# Shaping a minibinder against a bacterial thioredoxin family protein

The target, a bacterial thioredoxin family protein or possibly one domain of it: MSGQALSSLDQLSQQLTQHPGLLLYFSTPQCNVCKVLRPKLEALFEEHYPEIKNCYVDTTVTPEISGQYSVFAVPTIILFLDGKEFVRKSRNFSPIELIEEVRRPWEIMHS

The starting design, a helical minibinder of 68 residues: DLERLLEILEDIERRFRQRFGDEEYSEMLRGYIEYLRENAESMSREKIIKFLKFILRFIKYYRKEFEQ

The predicted pose of the binder on its target:
């Protein structure tokens, strides 16, 4: 259910090669919006895209990943398809809208 | 000198926190500074410089946010 916490860039690279889709969620302990949004987003992705791997980054614990991807704000998500960044959203975004954005590219990958 | 750069970054964090409060920005910046302080000896010079550049861009990003 909860996304896998990542502790290094190497761990992220491994997950990107192991999974055809990966949702990377960036947060901090002080981000109250992140605490509310994360379970909603994880539940929606588990329902609609169970094969997309959910991963989690605490930017205060693993800042090297934030640095590599130039993530300045939380919450931020980056969705990877076939190991490549497909879309990123920061701060205020609609989880439902994100689910819809992913549908066509995901179907194409699996057709 | 890395230690001098870290002291400058800490001063920047303190001034931002005093002016804008201790929010998500200040916690993240303190985390980035501590990450370098704790890990620089095990990092290549190239990795240190790359991360310092990220911190500077992070600071620039939030200056624009707070000054609007």
């Amino acid at each position: 259910m909860s996304g896998q916490a990542l502790s290094s860039l190497d761990q992220l690279s491994q997950q990107l090669t192991q999974h055809p889709g990966l949702l990377l969620y960036f947060s901090t302990p002080q981000c109250n919006v992140c605490k509310v949004l994360r379970p909603k987003l994880e539940a929606l992705f588990e329902e609609h895209y169970p094969e997309i791997k959910n991963c989690y980054v605490d930017t205060t614990v693993t800042p090297e990943i934030s640095g590599q991807y130039s993530v300045f704000a939380v919450p931020t998500i980056i969705l990877f398809l076939d190991g490549k960044e497909f879309v990123r959203k920061s701060r205020n975004f609609s989880p439902i809208e994100l689910i819809e954005e992913v549908r066509r590219p995901w179907e194409i990958m699996h057709s | 000198d890395l230690e001098r750069l870290l002291e400058i970054l800490e001063d920047i964090e303190r001034r931002f926190r005093q002016r804008f409060g201790d929010e998500e920005y200040s916690e993240m910046l303190r985390g980035y500074i501590e990450y370098l302080r704790e890990n620089a000896e095990s990092m290549s010079r190239e990795k240190i410089i790359k991360f310092l550049k990220f911190i500077l861009r992070f600071i620039k990003y939030y200056r624009k946010e707070f000054e609007q």

The site spans a target helix bearing Pro63, Ser66 and Gly67, and target loops that include Thr28, Gln30, Cys31, Thr59 to Val61, Ser70 to Val74, and Arg91. The binder meets it with helix 2 (including positions 24 to 35) and helix 3 (including positions 50 to 65). Every structure and outcome here is computed, and none comes from a binding measurement.

Each trial mutates the working design, the best binder sequence up to that point. Target residues are always labelled as such, and all others belong to the binder.

## Helix 3 and its aromatic face

Q: Phe51 rests on target Pro63, and Phe58 on target Phe72. What does p.Phe51Arg/p.Phe58Asp do in trial 1?

A: It brings a large predicted loss, and the starting design stays. The model cannot place the variant reliably. Two charged side chains probably make poor partners for the nonpolar rings of proline and phenylalanine.

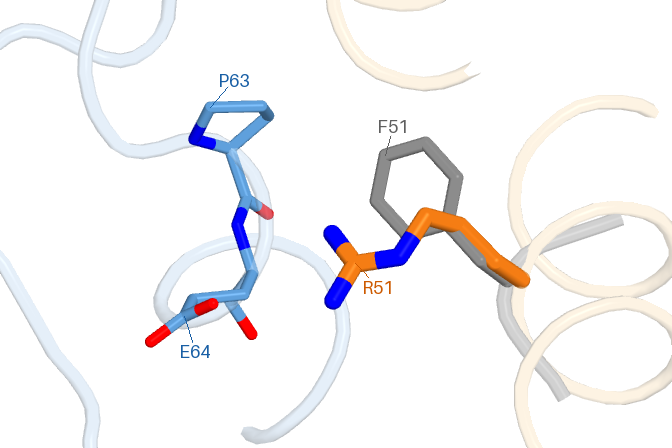
The p.Phe51Arg mutation, laid onto the earlier pose near target Pro63 and Glu64, with the old side chain gray, the new one orange and target residues blue. Only one of the repeated predictions is pictured each time, with dashes for its possible hydrogen bonds; the discussion ignores those that don't recur across predictions.

Q: Trial 2 is p.Lys50Arg/p.Phe51Leu/p.Phe58Gln. Lys50 hydrogen-bonds to target Gln68, while the phenylalanines cover target Pro63 and Phe72. How does it fare?

A: The variant is a far poorer predicted binder and is dropped. No dependable pose emerges. Polar glutamine in place of a ring is the sharpest chemical change, making position 58 the likeliest cause.

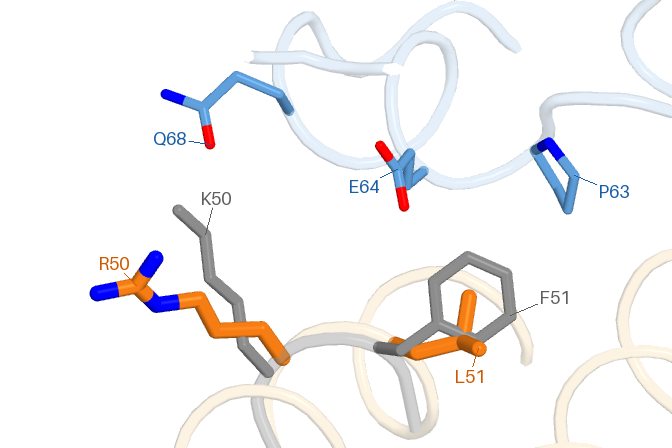
The p.Lys50Arg/p.Phe51Leu mutations, laid onto the earlier pose near target Pro63, Glu64 and Gln68.

Q: Glu27 touches target Gln30 and Thr60, and Ile59 has no steady contact. Tyr62 lies against target Phe72, hydrogen-bonding to its backbone and to target Arg91. What follows p.Glu27His/p.Ile59Leu/p.Tyr62Trp in trial 3?

A: Predicted binding is improved, and this becomes the working design. Trp62 keeps the backbone bond and packs against target Ala73 and Arg91. His27 touches target Gln30, and Leu59 makes no steady contact. Met28 reaches target Ala73, while Tyr35 loses its bond to target Glu64. Tryptophan may help by combining a hydrogen-bond donor with a broader ring, though its effect is not isolated.

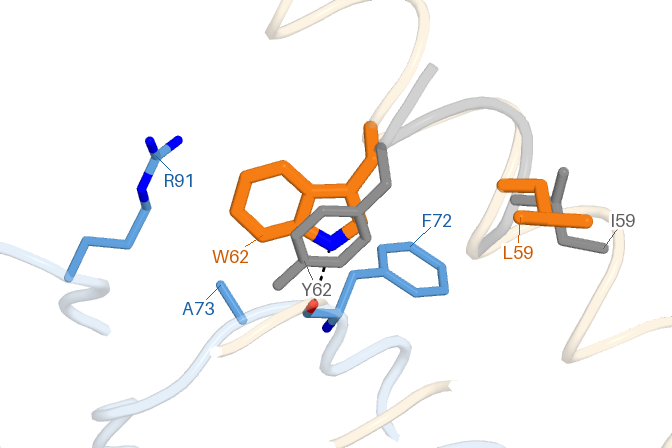
The p.Tyr62Trp/p.Ile59Leu mutations, with target Phe72, Ala73 and Arg91.

## Around target Thr60 and Pro63

Q: Gly31 grazes target Thr60, Tyr32 covers target Pro63, and Phe54 lies across target Ser66, Gly67 and Phe72. What comes of trial 4, p.Gly31Gln/p.Tyr32Thr/p.Phe54Thr?

A: By the model, the variant is much less likely to bind, and it is set aside. Its placement is uncertain. Threonine probably cannot fill the space of either ring, and glutamine may crowd position 31.

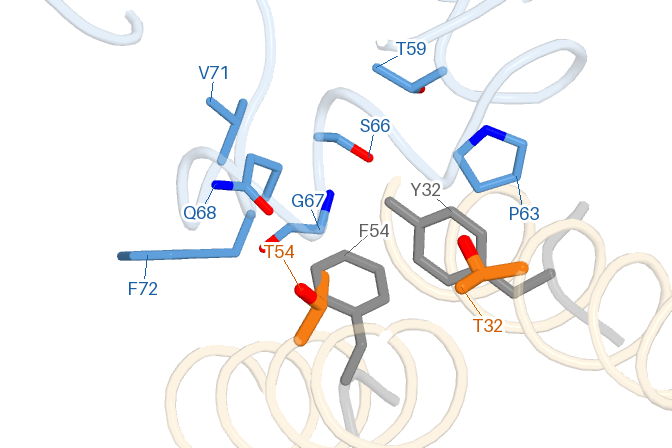
The p.Phe54Thr/p.Tyr32Thr mutations, with target Pro63, Ser66, Gly67 and Phe72.

Q: Met28 now contacts target Thr59, Ala73 and Val74, and Phe51 sits on target Pro63. How does p.Met28Leu/p.Phe51Leu perform in trial 5?

A: It gives a large predicted gain, and both leucines join the working design. Leu51 still covers target Pro63, while Leu28 only brushes target Thr28, Thr59, Thr60, Phe72 and Val74. Tyr35 reaches target Val61 and Arg57 bonds to the backbone of target Gly67, although His27 leaves target Gln30. Compact nonpolar side chains may let the helices settle better, but neither mutation can be credited alone.

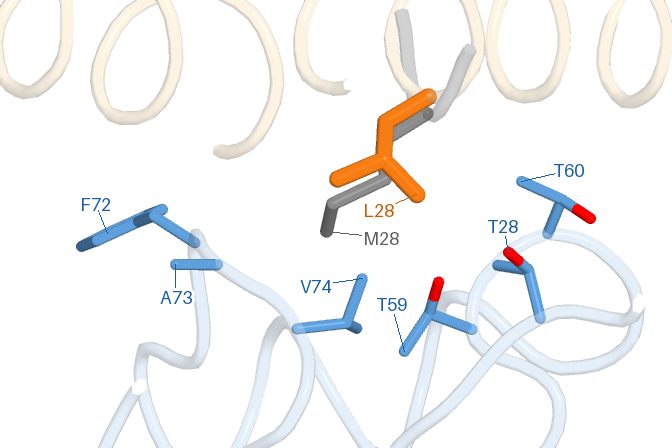
The p.Met28Leu mutation among target Thr28, Thr59, Thr60, Phe72 and Val74.

Q: Trial 6 makes p.Tyr32Gln/p.Phe58Asp. Tyr32 lies on target Thr60 and Pro63, and Phe58 on target Phe72. What happens?

A: Predicted binding is greatly reduced, so the working design stands. The model finds no trustworthy arrangement. Both helices lose a ring, and burying aspartate against target Phe72 would probably be costly.

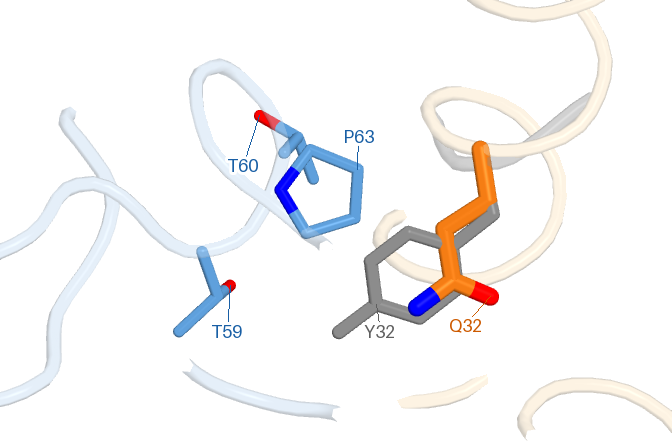
The p.Tyr32Gln mutation, laid onto the earlier pose near target Thr59, Thr60 and Pro63.

## The loops bearing target Cys31 and Phe72

Q: Glu24 touches target Cys31, and Tyr61 leans on target Phe72. What is the effect of p.Glu24Met/p.Tyr61Phe in trial 7?

A: The variant is a better predicted binder and becomes the working design. Met24 contacts target Cys31 and Val74, and Phe61 stays on target Phe72. His27 now packs against and hydrogen-bonds to target Gln30, while Leu28 settles on target Thr28. Both mutations remove polar groups beside nonpolar surface, which plausibly makes burial easier.

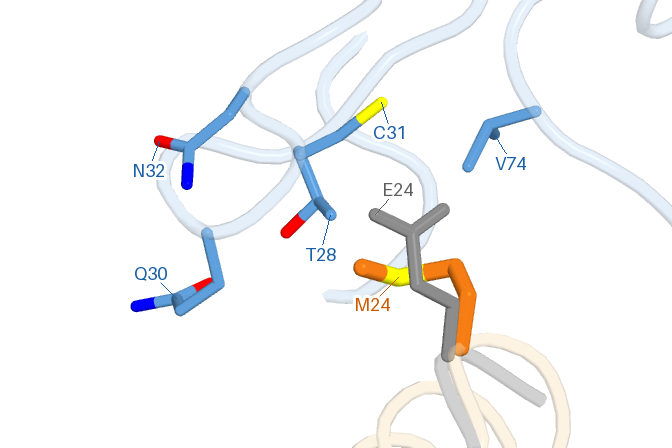
The p.Glu24Met mutation, with target Gln30, Cys31 and Val74.

Q: Glu13, on helix 1, has no steady target contact. His27 bonds to target Gln30, and Leu51 covers target Pro63. Where does trial 8, p.Glu13Asn/p.His27Glu/p.Leu51Phe, lead?

A: It leads to a large predicted loss and is not kept. Asn13 stays out of contact, Glu27 touches target Gln30 without the bond, and Phe51 rests on target Pro63. Met24 trades target Cys31 for target Ala73 and Arg91, and Leu28 loses its packing. Together with trial 5, this suggests that leucine fits position 51 better, although neither trial isolates it.

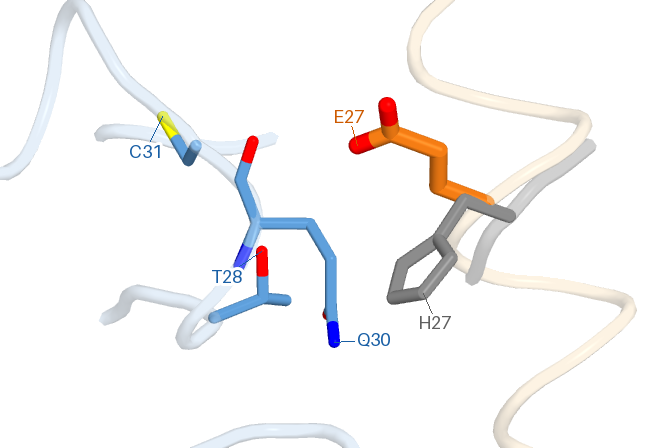
The p.His27Glu mutation beside target Thr28, Gln30 and Cys31.

Q: Gly31 skims target Thr60. Arg57 hydrogen-bonds to target Ser70 and the backbone of target Gly67, and lies against target Phe72. What does p.Gly31Tyr/p.Arg57Asn do in trial 9?

A: It makes a much poorer predicted binder, which is discarded. No reliable pose is found. Asparagine is probably too short to replace arginine's bonds, and tyrosine may not fit where glycine sits.

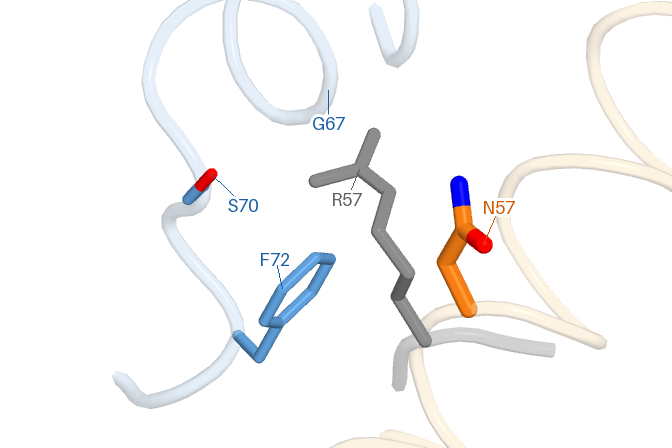
The p.Arg57Asn mutation, with target Gly67, Ser70 and Phe72.

Q: Trial 10 is p.His27Gly/p.Leu28Met/p.Trp62Ala. His27 bonds to target Gln30, Leu28 touches target Thr28 and Val74, and Trp62 engages target Phe72, Ala73 and Arg91. What is the result?

A: Predicted binding is sharply reduced, and the working design remains. Gly27 only grazes target Thr60, Met28 contacts target Thr28, Thr60 and Val74, and Ala62 has no steady partner. Arg57 also loses its bond to target Gly67. Removing tryptophan's packing and backbone bond is a likely cost, and glycine may destabilize helix 2.

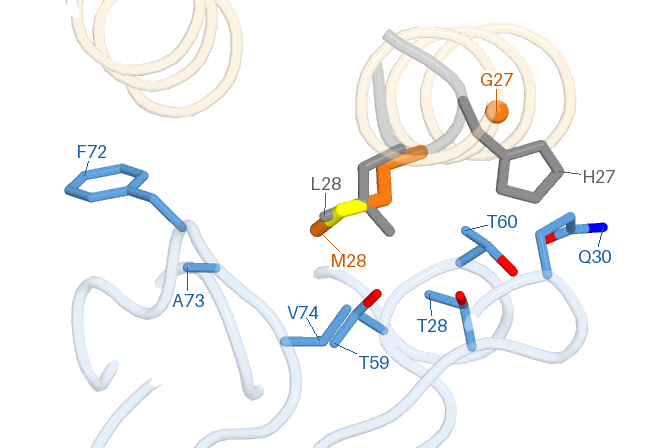
The p.Leu28Met/p.His27Gly mutations, with target Thr28, Gln30, Thr60 and Val74.

Q: Phe54 spans target Ser66, Gly67 and Phe72, while Arg57 engages target Gly67, Ser70 and Phe72. How does p.Phe54Pro/p.Arg57Glu fare in trial 11?

A: The model rates it far less likely to bind, and it goes no further. Its pose is unresolved. Proline probably distorts helix 3 as well as removing a ring, and glutamate cannot donate arginine's hydrogen bonds.

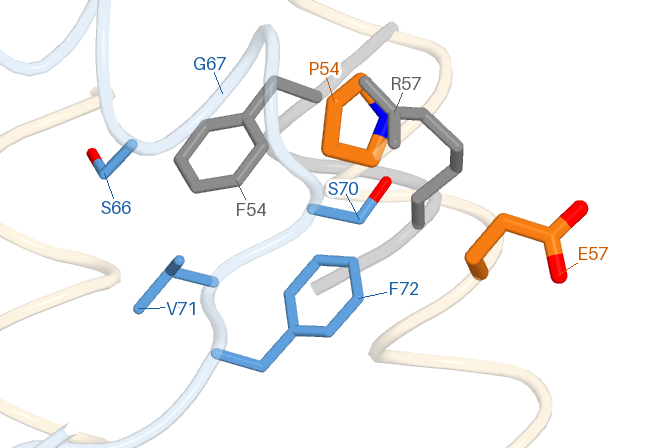
The p.Phe54Pro/p.Arg57Glu mutations, with target Ser66, Gly67, Ser70 and Phe72.

Q: His27 bonds to target Gln30, and Phe54 covers target Ser66, Gly67 and Phe72. What follows p.His27Asn/p.Phe54Ala in trial 12?

A: A large predicted loss follows, leaving the working design in place. Asn27 touches target Gln30 without bonding, and Ala54 scarcely reaches target Gly67. The binder shifts, with Met24 leaving target Cys31 and Tyr35 leaving target Val61. The ring at 54 may help set the position of the whole binder.

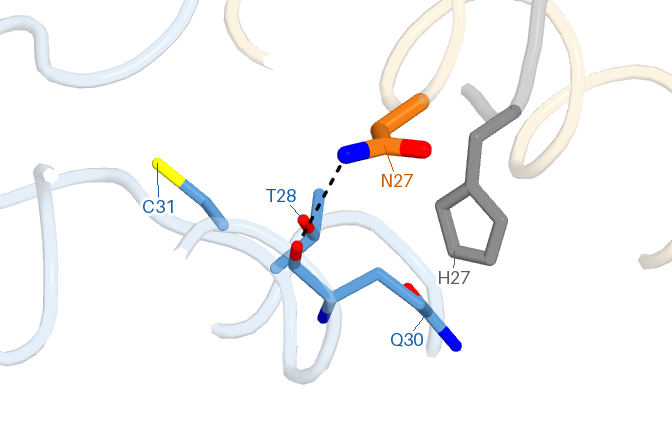
The p.His27Asn mutation near target Thr28, Gln30 and Cys31.

Q: Leu28 sits against target Thr28 and Val74, and Phe58 against target Phe72. What does trial 13, p.Leu28Arg/p.Phe58Leu, produce?

A: It produces a far poorer predicted binder, which is not retained. Arg28 contacts target Thr59, Thr60 and Phe72 and bonds to the backbone of target Val71 and Phe72. Leu58 still touches target Phe72, but Tyr35 leaves target Val61 and Arg57 loses its bond to target Gly67. The new hydrogen bonds may not repay the cost of burying a charge and losing a ring.

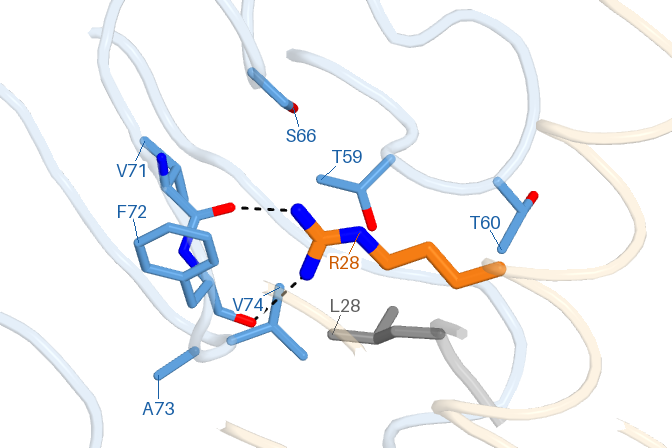
The p.Leu28Arg mutation among target Thr59, Thr60, Val71 and Phe72.

Q: His27 packs against and bonds to target Gln30, while Gly31 just reaches target Thr60. What happens with p.His27Lys/p.Gly31Ala in trial 14?

A: Predicted binding is essentially unchanged, and the working design is kept as it is. Lys27 has no steady contact, while Ala31 packs against target Thr60. Met24 gains target Thr28, Tyr32 trades its contact with target Thr60 for a bond to target Thr59, and Leu28 loses its packing. Either the lost contacts, including the His27 bond, matter little, or the new ones compensate.

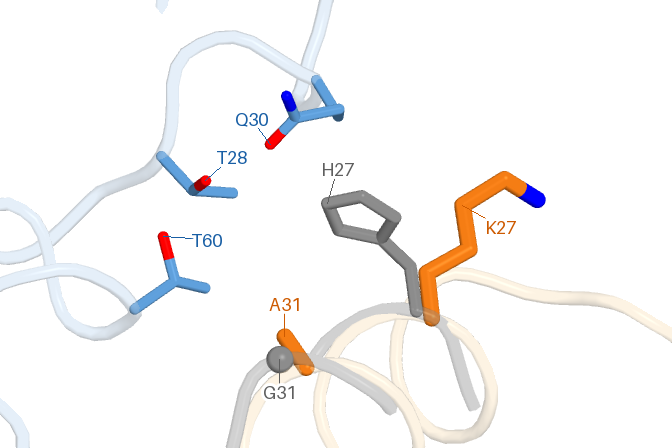
The p.His27Lys/p.Gly31Ala mutations, with target Thr28, Gln30 and Thr60.

## The cluster around target Phe72 and its flanks

Q: Phe58 touches target Phe72, Trp62 bonds to that residue's backbone and covers target Ala73 and Arg91, and Glu65 forms a salt bridge with target Arg91. How does trial 15, p.Phe58Tyr/p.Trp62Phe/p.Glu65Lys, turn out?

A: The variant is much less likely to bind, by the model, and is dropped. Tyr58 packs against target Phe72 and bonds to its backbone, but Phe62 and Lys65 have no steady contacts. Phenylalanine lacks tryptophan's donor and reach, and lysine may be repelled by target Arg91.

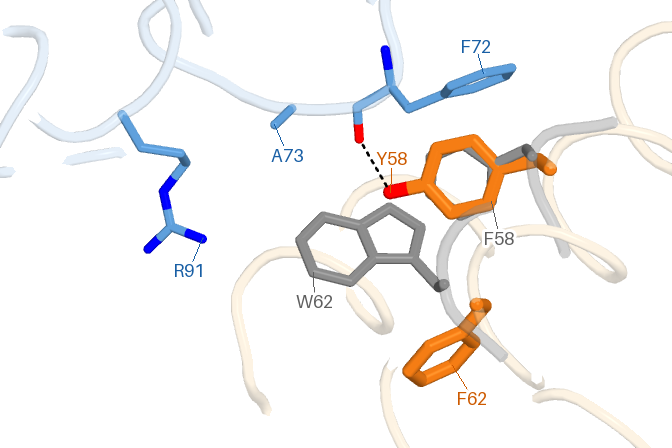
The p.Trp62Phe/p.Phe58Tyr mutations, with target Phe72, Ala73 and Arg91.

Q: Arg57, Phe58 and Phe61 all meet target Phe72, and Arg57 also bonds to target Gly67 and Ser70. What does p.Arg57Leu/p.Phe58Ile/p.Phe61Lys do in trial 16?

A: It causes a large predicted loss, so the working design holds. The model cannot settle on a pose. Removing two rings and arginine's donors probably dismantles the enclosure around target Phe72.

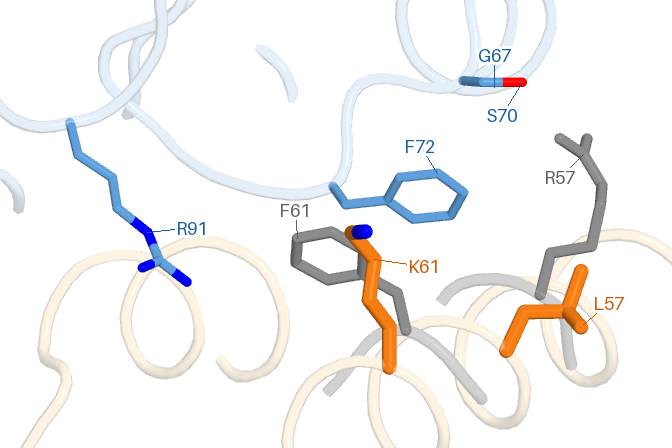
The p.Arg57Leu/p.Phe61Lys mutations, with target Gly67, Ser70, Phe72 and Arg91.

Q: Trial 17 makes p.Leu28Val/p.Arg57Gln/p.Phe61Ile. Leu28 contacts target Thr28 and Val74, Arg57 engages target Gly67, Ser70 and Phe72, and Phe61 touches target Phe72. What results?

A: Predicted binding is greatly reduced, and the mutations are left behind. No convincing complex forms. Glutamine has less reach than arginine, while valine and isoleucine branch close to the backbone and may suit these helices poorly.

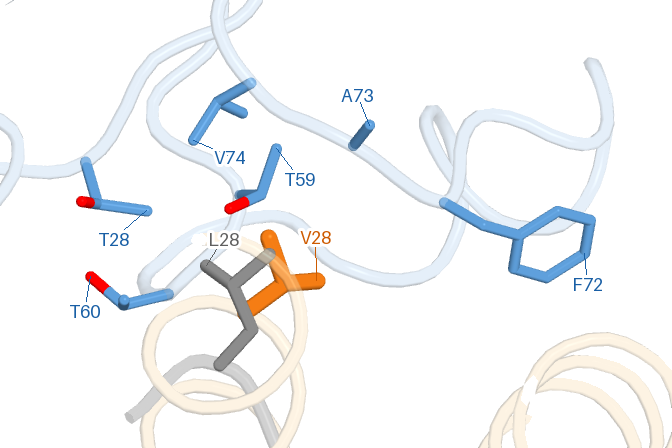
The p.Leu28Val mutation among target Thr28, Thr59, Thr60 and Val74.

Q: Tyr35 covers target Val61 and Pro63, while Phe54 and Arg57 together engage target Ser66, Gly67, Ser70 and Phe72. What comes of p.Tyr35Phe/p.Phe54Leu/p.Arg57Ser in trial 18?

A: This is a much poorer predicted binder and is not adopted. Its placement is unreliable. Since position 35 keeps its ring, the smaller side chains at 54 and 57 are the likelier causes.

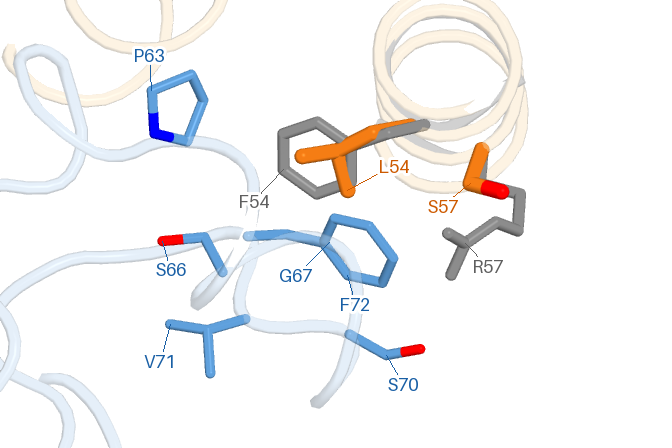
The p.Phe54Leu/p.Arg57Ser mutations, laid onto the earlier pose near target Ser66, Gly67, Ser70 and Phe72.

Q: His27 bonds to target Gln30, and Phe61 rests on target Phe72. What is the effect of p.His27Ser/p.Phe61Tyr in trial 19?

A: The effect is a large predicted loss, and the working design stays. Ser27 only brushes target Thr28, Gln30, Cys31 and Val74, while Tyr61 remains on target Phe72. Met24 leaves target Cys31 for target Val33 and Arg91 and forms a backbone-to-backbone bond with target Val74. The added hydroxyl at 61 or serine's weak helix preference may matter, but the contacts do not explain so large a drop.

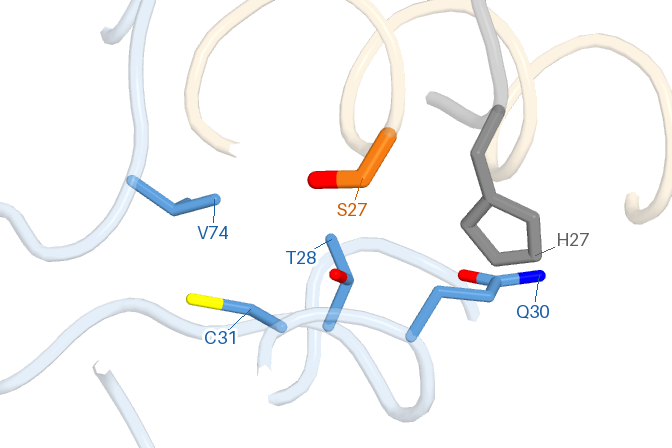
The p.His27Ser mutation, with target Thr28, Gln30, Cys31 and Val74.

## The whole interface

The best design overall comes from trial 7 and is a far better predicted binder than the start. It carries p.Glu24Met/p.Glu27His/p.Met28Leu/p.Phe51Leu/p.Ile59Leu/p.Tyr61Phe/p.Tyr62Trp, accumulated in trials 3, 5 and 7.

Its sequence: DLERLLEILEDIERRFRQRFGDEMYSHLLRGYIEYLRENAESMSREKIIKLLKFILRFLKFWRKEFEQ

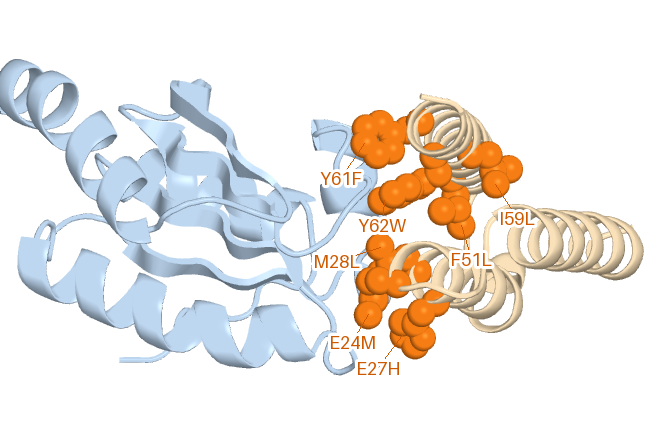
The final complex, with the target pale blue, the binder pale orange and side chains that differ from the start as orange spheres.

## What this target wants from a binder

Every trial changes several residues, so preferences at single positions are inferences. Most consistently, the predictions favor surrounding target Phe72 with the rings of Phe54, Phe58 and Phe61, alongside Arg57, whose long side chain bonds to target Gly67 and Ser70. Every variant that alters position 54, 57 or 58 shows a large predicted loss. Trp62 adds a broad ring with a donor for the backbone of target Phe72, and acidic Glu65 pairs with target Arg91.

Around target Pro63, the predictions favor aromatic Tyr32 and Tyr35 with a compact Leu51. Near target Thr28, Cys31 and Val74, they favor nonpolar Met24 and Leu28. His27 suits target Gln30, although lysine is tolerated there when paired with Ala31. Position 31 appears best kept small.

The predictions argue against charges at the nonpolar contacts made by positions 28, 51, 58 and 61, against shrinking the rings or shortening Arg57, and against introducing proline or glycine into the contact helices. They favor keeping the nonpolar packing intact over trading it for new hydrogen bonds.